Target, gluconokinase from Streptomyces: MSTPHVVVVMGVSGTGKSTVGRLLADRLGVPYAEADEFHPPANIAKMSAGSPLDDSDREPWLDAIGAWAASRTGLGGVVSCSALKRVYRDRLRAAAPGLFFVHLAGDRELIAGRLAQREDHFMPGALLDSQFTTLEPLRCDEHGTTVPVMAEPAEITERAAAALAGAGEPPVHPRPHPQPEADLAGTENSTERSRGSN

Starting minibinder: SDRERMAAYYSDMMEGAQAYDDLMEVQNSDASEERKRELKRDFRALMQWNIRRYEKIARGDPRAQIPLNFFRKMYERVQ

Here is the predicted structure of the unmutated complex.
Amino acid sequence: MSTPHVVVVMGVSGTGKSTVGRLLADRLGVPYAEADEFHPPANIAKMSAGSPLDDSDREPWLDAIGAWAASRTGLGGVVSCSALKRVYRDRLRAAAPGLFFVHLAGDRELIAGRLAQREDHFMPGALLDSQFTTLEPLRCDEHGTTVPVMAEPAEITERAAAALAGAGEPPVHPRPHPQPEADLAGTENSTERSRGSN
Amino acid sequence: SDRERMAAYYSDMMEGAQAYDDLMEVQNSDASEERKRELKRDFRALMQWNIRRYEKIARGDPRAQIPLNFFRKMYERVQ
């Protein structure tokens, strides 16, 4: 019937991306992937040697996630990835135009409280604050939905599934980013490529 | 499983790498010296917490040496 979506579950640390992502994949009957399964071997080697990744290292990682998502076009899938900046989401969409983003959203105090109760995860306050500063929430022109994480994971999962059911067919082309109005070539035959490089 | 365990290790390392990026962004900004100091302190605390955790894990799983080395070197990198 309807074409299944490929879904990215996004959000700051402590929102339950992997828990909701697994539940959603089970609910939809599609494969689940963790973004951290897609690191290029060169990135693993670099981190293993104690070096941080730079921006250029992240691009092939995002491209690998996007390639997996593109391979699921027409079949569906769920991947959990923080995807905090719009530029990261745009790169994923360039590879897989039909992506549907589920932003697991919670206020800072709720997330901090959840993290404080976990023995297997530690996120000090100033670092968590930085994630909220970095976070660019989904924009209205982005294919996706925002789901508050006050509810239990099963209810969050059902809200995400309902939003997907209401979204219709996945788009077949990447959505362009906003760019300055710059009609420098007033002729009808000027070929302004939308920004091909991300 | 081994695949799930390695993905969890890589997830922890990426969280640390993201924390490093956040720290460097703030350090290179016009943020107050207090905010720069607090973020650096919290970054070092995160590295130390992961070092202690991965020292325990590495006793039973030699592949945990990978994240342990990462966190130790990141701790030394940020003084």

The site has two main patches. Binder helices 1 and 3 meet the target's H39, I44 and M47 to L53, with charged D36 and R58 nearby. Helix 2 lies along the target's D120 to L127, a stretch that includes nonpolar F122, P124 and L127. All structures and effects described here come from computational prediction, not measurement.

Candidate 1 makes A7R, A19Q, D21S and R35W in the starting design. A7 grazes target D36 and E37, A19 rests on target L127, D21 pairs with target R58, and R35 brushes target S130. The set is predicted to be advantageous and becomes the current lead. R7 lies against target E37, Q19 makes only light contact, S21 hydrogen-bonds to target D55, and W35 covers target A126, D129 and S130. Binder E25 gains a salt bridge to target K85, while binder E15 loses its hydrogen bonds. The broad indole and the positive charge near an acid are both plausible contributors.

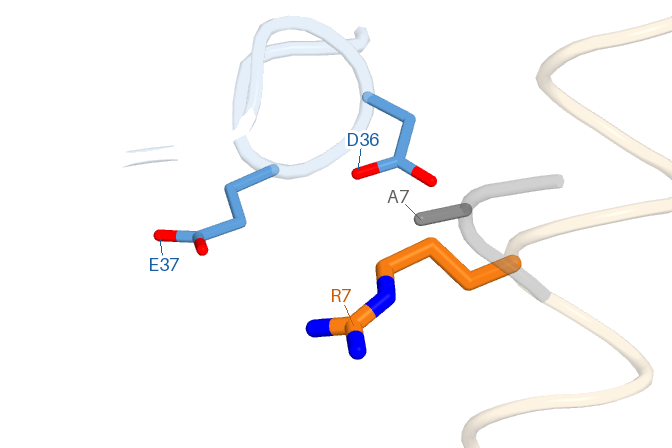
A7R beside target D36 and E37, with the old side chain gray, the new one orange and target residues blue. These views use one predicted model apiece and draw its polar contacts as dashes; a bond that most other predictions lack is treated as absent in the text.

Candidate 2 tries M13L, A17V and L46H. M13 touches target M47, A17 touches target L53, and L46 sits on target F122, P124 and L127. The combination is predicted to be severely damaging. L13 keeps its partner, V17 adds target M47, and H46 retains its neighbours while hydrogen-bonding to the target F122 backbone. Burying a polar ring on this greasy patch may cost more than the bond repays.

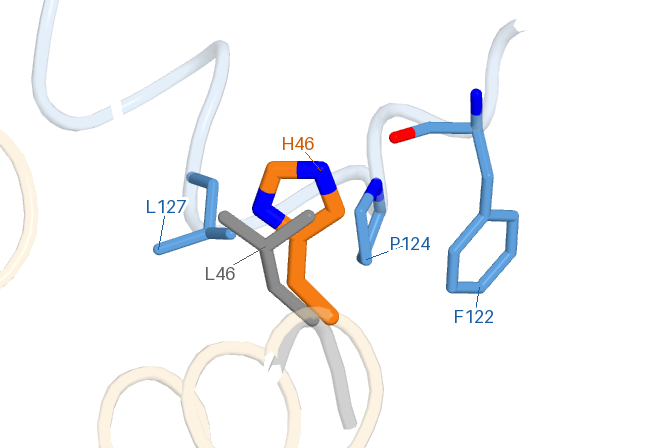
L46H with target F122, P124 and L127.

Candidate 3 carries D22W, D42T and W49I. D22 forms a salt bridge with target R58, D42 hydrogen-bonds to the backbone of target G125 and A126, and W49 spans target D120 to F122. The prediction is that these are highly damaging. W22 trades the bridge for contact with target L84, Q131 and T134, T42 loses the backbone bonds, and I49 reaches only target F122. A carboxylate suits exposed amides at the start of a helix, so losing D42 is a likely cost, as is shrinking W49.

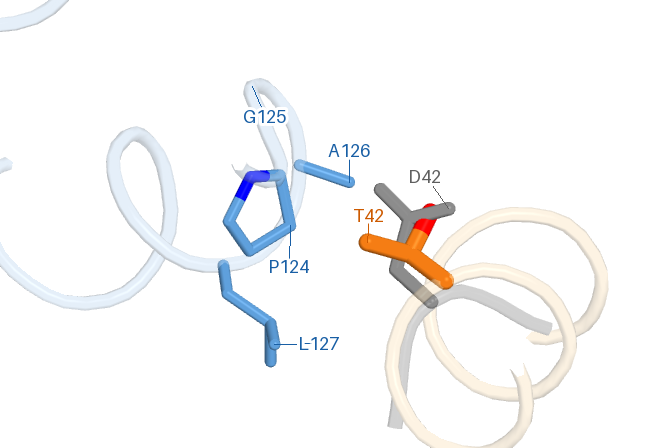
D42T with target P124, G125, A126 and L127.

Candidate 4 combines W35N, D42Y, F43V and K73P. W35 and D42 make the contacts above, F43 skims target L127, and K73 meets target G50. This set is predicted to be severely damaging. The model cannot place the binder reliably, so new contacts are unknown. Removing the indole and carboxylate together, or putting proline in helix 3, could be responsible.

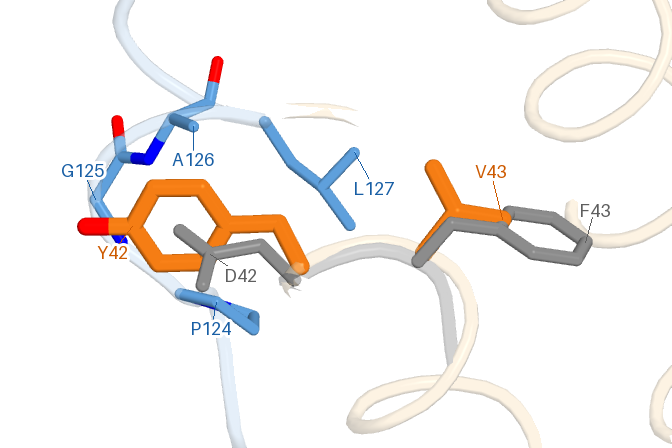
D42Y and F43V laid onto the earlier design's pose, near target P124 to L127.

Candidate 5 introduces Y10W, E15R and L46E. Y10 leans on target I44, E15 grazes target M123, and L46 occupies the nonpolar patch. Together they are predicted to be very damaging. W10 still meets target I44, R15 reaches target H121, and E46 sits against target F122, P124 and L127. A charge buried there is the likeliest problem, echoing the polar histidine of candidate 2.

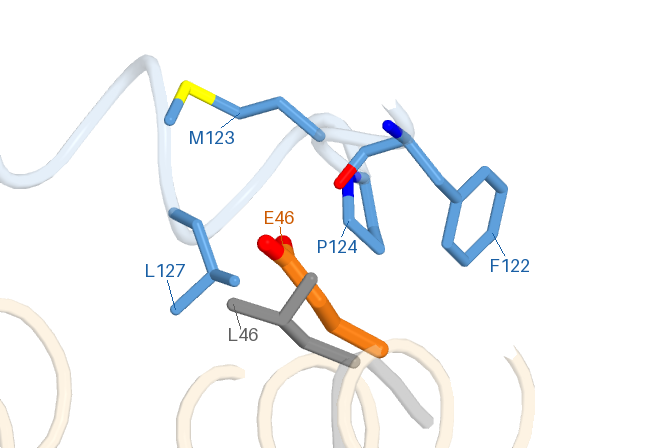
L46E with target F122, M123, P124 and L127.

Candidate 6 has Q19Y, S21H, L39M and M74S. Q19 lightly touches target M123, L127 and Q131, S21 bonds to target D55, L39 contacts target A126 and L127, and M74 contacts target S51 and P52. The substitutions are predicted to be tolerated, and the current lead stays. Y19 settles on target M123 and L127 and hydrogen-bonds to Q131, H21 keeps the bond to target D55, M39 adds target S130, and S74 loses steady contact. Gains and losses may cancel.

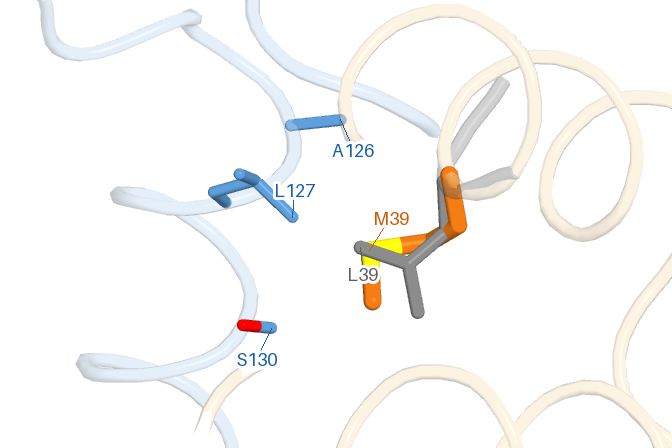
L39M with target A126, L127 and S130.

Candidate 7 makes A45P, at an alanine resting on target F122. It is predicted to be damaging. P45 touches the same residue, so contacts do not explain the result. Proline lacks a backbone NH and probably strains helix 2.

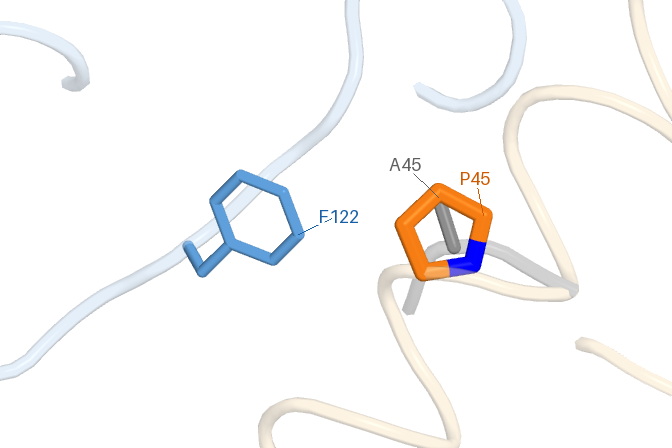
A45P next to target F122.

Candidate 8 tries Y10R, A17N, W35R and R77L. Y10 touches target I44, A17 target L53, W35 target A126, D129 and S130, and R77 target P52. The group is predicted to be damaging. R10 and L77 keep those partners, and N17 lies on target M47, P52 and L53, hydrogen-bonding to the L53 backbone. R35 exchanges the indole's broad contact for a hydrogen bond to target T133, which may be the main loss.

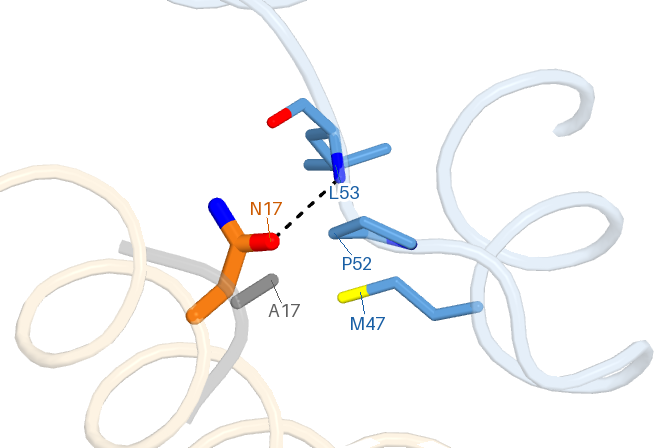
A17N with target M47, P52 and L53.

Candidate 9 makes K73R, where the lysine lies against target G50. The change is predicted to be tolerated and is not carried forward. R73 makes the same contact, suggesting that either long, basic side chain serves.

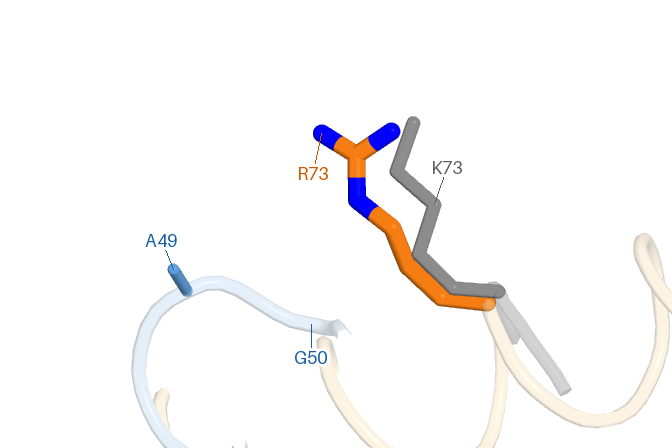
K73R near target A49 and G50.

Candidate 10 makes M14I, at a methionine touching target H39, M47 and L53. This is predicted to be advantageous, giving a new current lead. I14 keeps target H39 and M47, gives up L53 and gains D36. As the only substitution, it earns the credit; a shorter, less flexible hydrophobic side chain may fit this hollow more snugly.

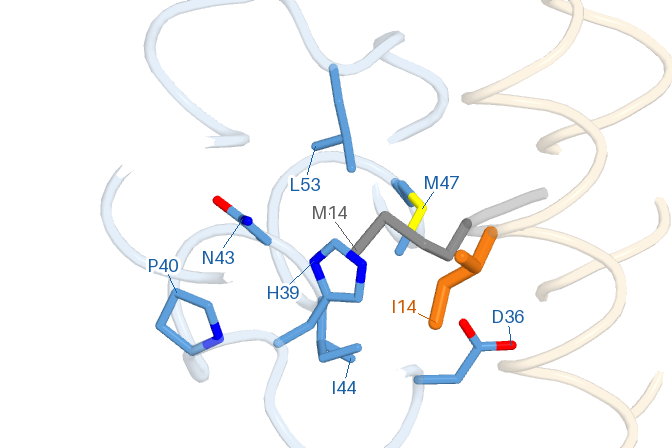
M14I among target D36, H39, I44, M47 and L53.

Candidate 11 carries W35R, N69R and R77Q. W35 covers target A126, D129 and S130, N69 brushes target S48 to G50, and R77 rests on target P52. The prediction marks the set as damaging. All three replacements make only glancing contact: R35 with target S130 and T133, R69 with target S48, and Q77 with target P52. Lost packing is the probable cause. As in candidate 8, positions 35 and 77 change together, so their effects cannot be separated.

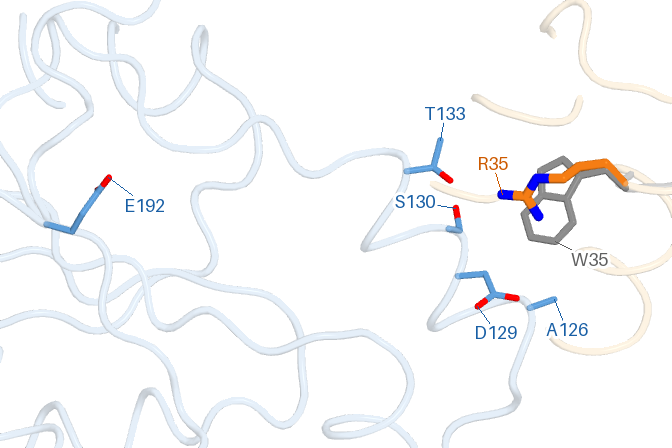
W35R with target A126, D129, S130 and T133.

Candidate 12 combines A17S, Q18E and D22M. In the current lead, A17 touches target M47 and L53, Q18 grazes target R58, and D22 grazes target S130. The trio is predicted to be advantageous and becomes the current lead. S17 meets target P52 and hydrogen-bonds to the L53 backbone, M22 lies on target Q131, and E18 sits near the like charge of target D36. Binder N69 and R77 gain bonds to the backbone of target S48 and G50, respectively. These additions may outweigh the repulsion. However, N17 and W22 made similar contacts in damaging sets, so side-chain size or the accompanying substitutions probably matter too.

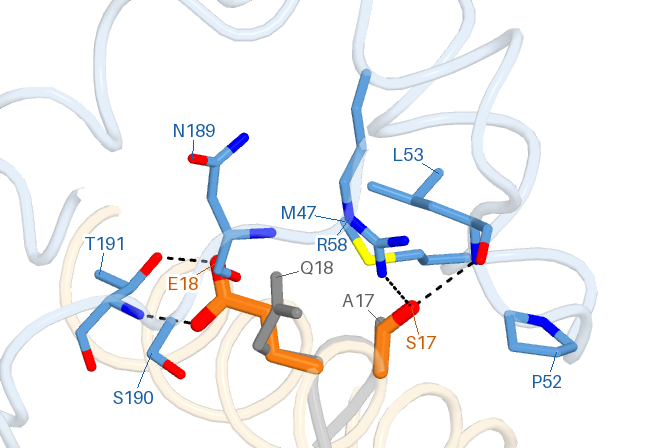
A17S and Q18E with target M47, P52, L53 and R58.

Candidate 13 makes Y10L, at the tyrosine against target I44. Leucine is predicted to be tolerated, leaving the current lead unchanged. L10 preserves the contact, and binder E15 gains a hydrogen bond to target H121. An aromatic ring seems unnecessary here.

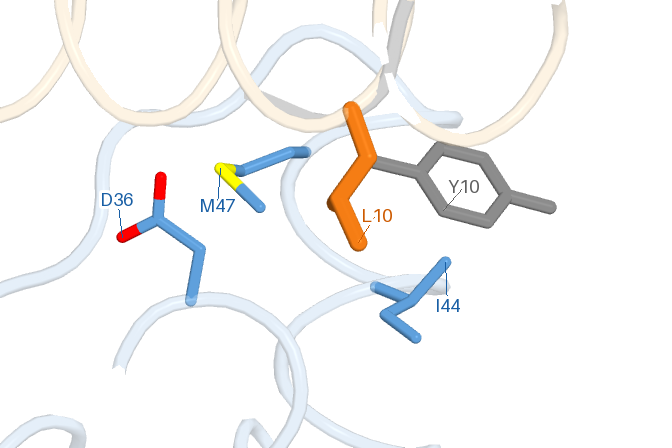
Y10L with target D36, I44 and M47.

Candidate 14 introduces R7N, E15D, E18Y and F70I. R7 forms a salt bridge with target E37, E15 skims target S13, H121 and M123, E18 is near target D36, and F70 lies on target M47 and G50. These are predicted to be damaging. N7 and D15 make no lasting contact, Y18 reaches target Q131, and I70 touches target M47 and S48. Binder S11 also loses its bond to target D36. The weakened hold on the acidic pair D36 and E37 may outweigh any relief of repulsion.

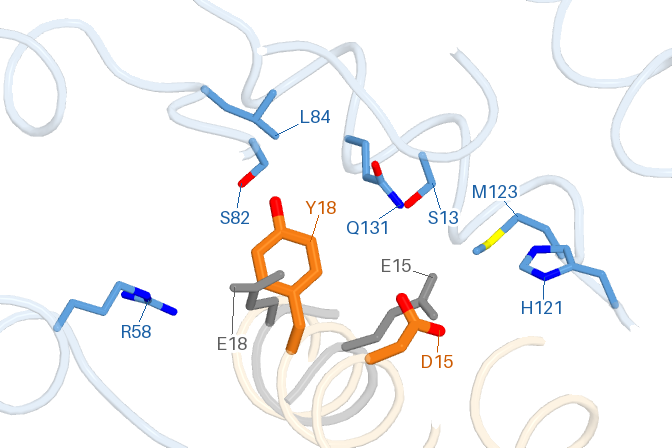
E18Y and E15D with target S13, R58, L84, H121, M123 and Q131.

Candidate 15 makes N69H, where the asparagine hydrogen-bonds to the target S48 backbone. The substitution is predicted to be tolerated and is not kept. H69 touches target A49 and bonds to its backbone instead, apparently an even exchange.

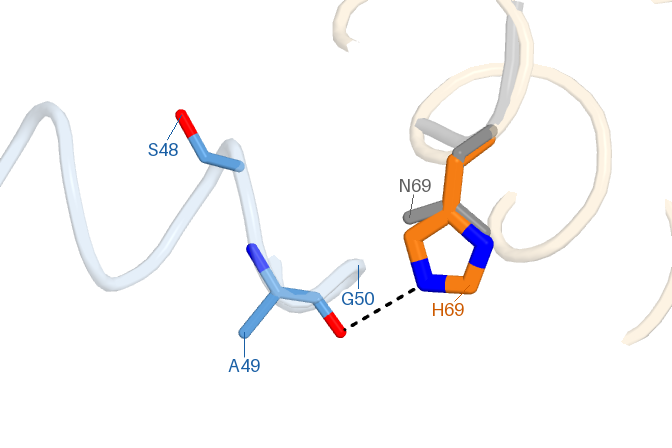
N69H with target S48, A49 and G50.

The best design is candidate 12, carrying A7R, M14I, A17S, Q18E, A19Q, D21S, D22M and R35W. It is predicted to be far better than the start, with a confidently modelled interface.

Final sequence: SDRERMRAYYSDMIEGSEQYSMLMEVQNSDASEEWKRELKRDFRALMQWNIRRYEKIARGDPRAQIPLNFFRKMYERVQ

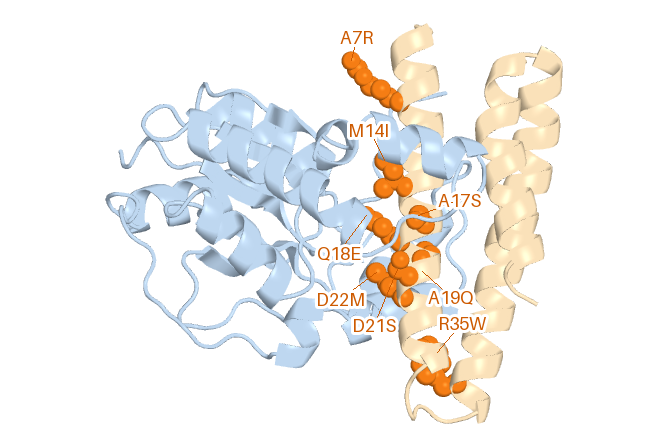
The final complex, with the target pale blue, the binder pale orange and side chains that differ from the start as orange spheres.

For this target, the predictions favor a binder whose helix 2 presents leucine at 46 to target F122, P124 and L127, aspartate at 42 to the target G125 and A126 backbone, and large aromatics at 35 and 49 on either side. On helix 1 they favor isoleucine over methionine at 14, arginine at 7 facing target E37, small serine at 17 by the target L53 backbone, and methionine at 22 on target Q131. Helix 3 follows the target's M47 to P52, using F70 for packing and N69 and R77 for backbone bonds. Leucine at 10, arginine at 73 and histidine at 69 are predicted to be acceptable alternatives.

The predictions argue against proline within helix 2, polar or charged side chains at 46, and giving up D42 or either tryptophan. Only M14I and A45P show a benefit or cost in isolation; the other preferences are inferred from grouped substitutions and modelled contacts.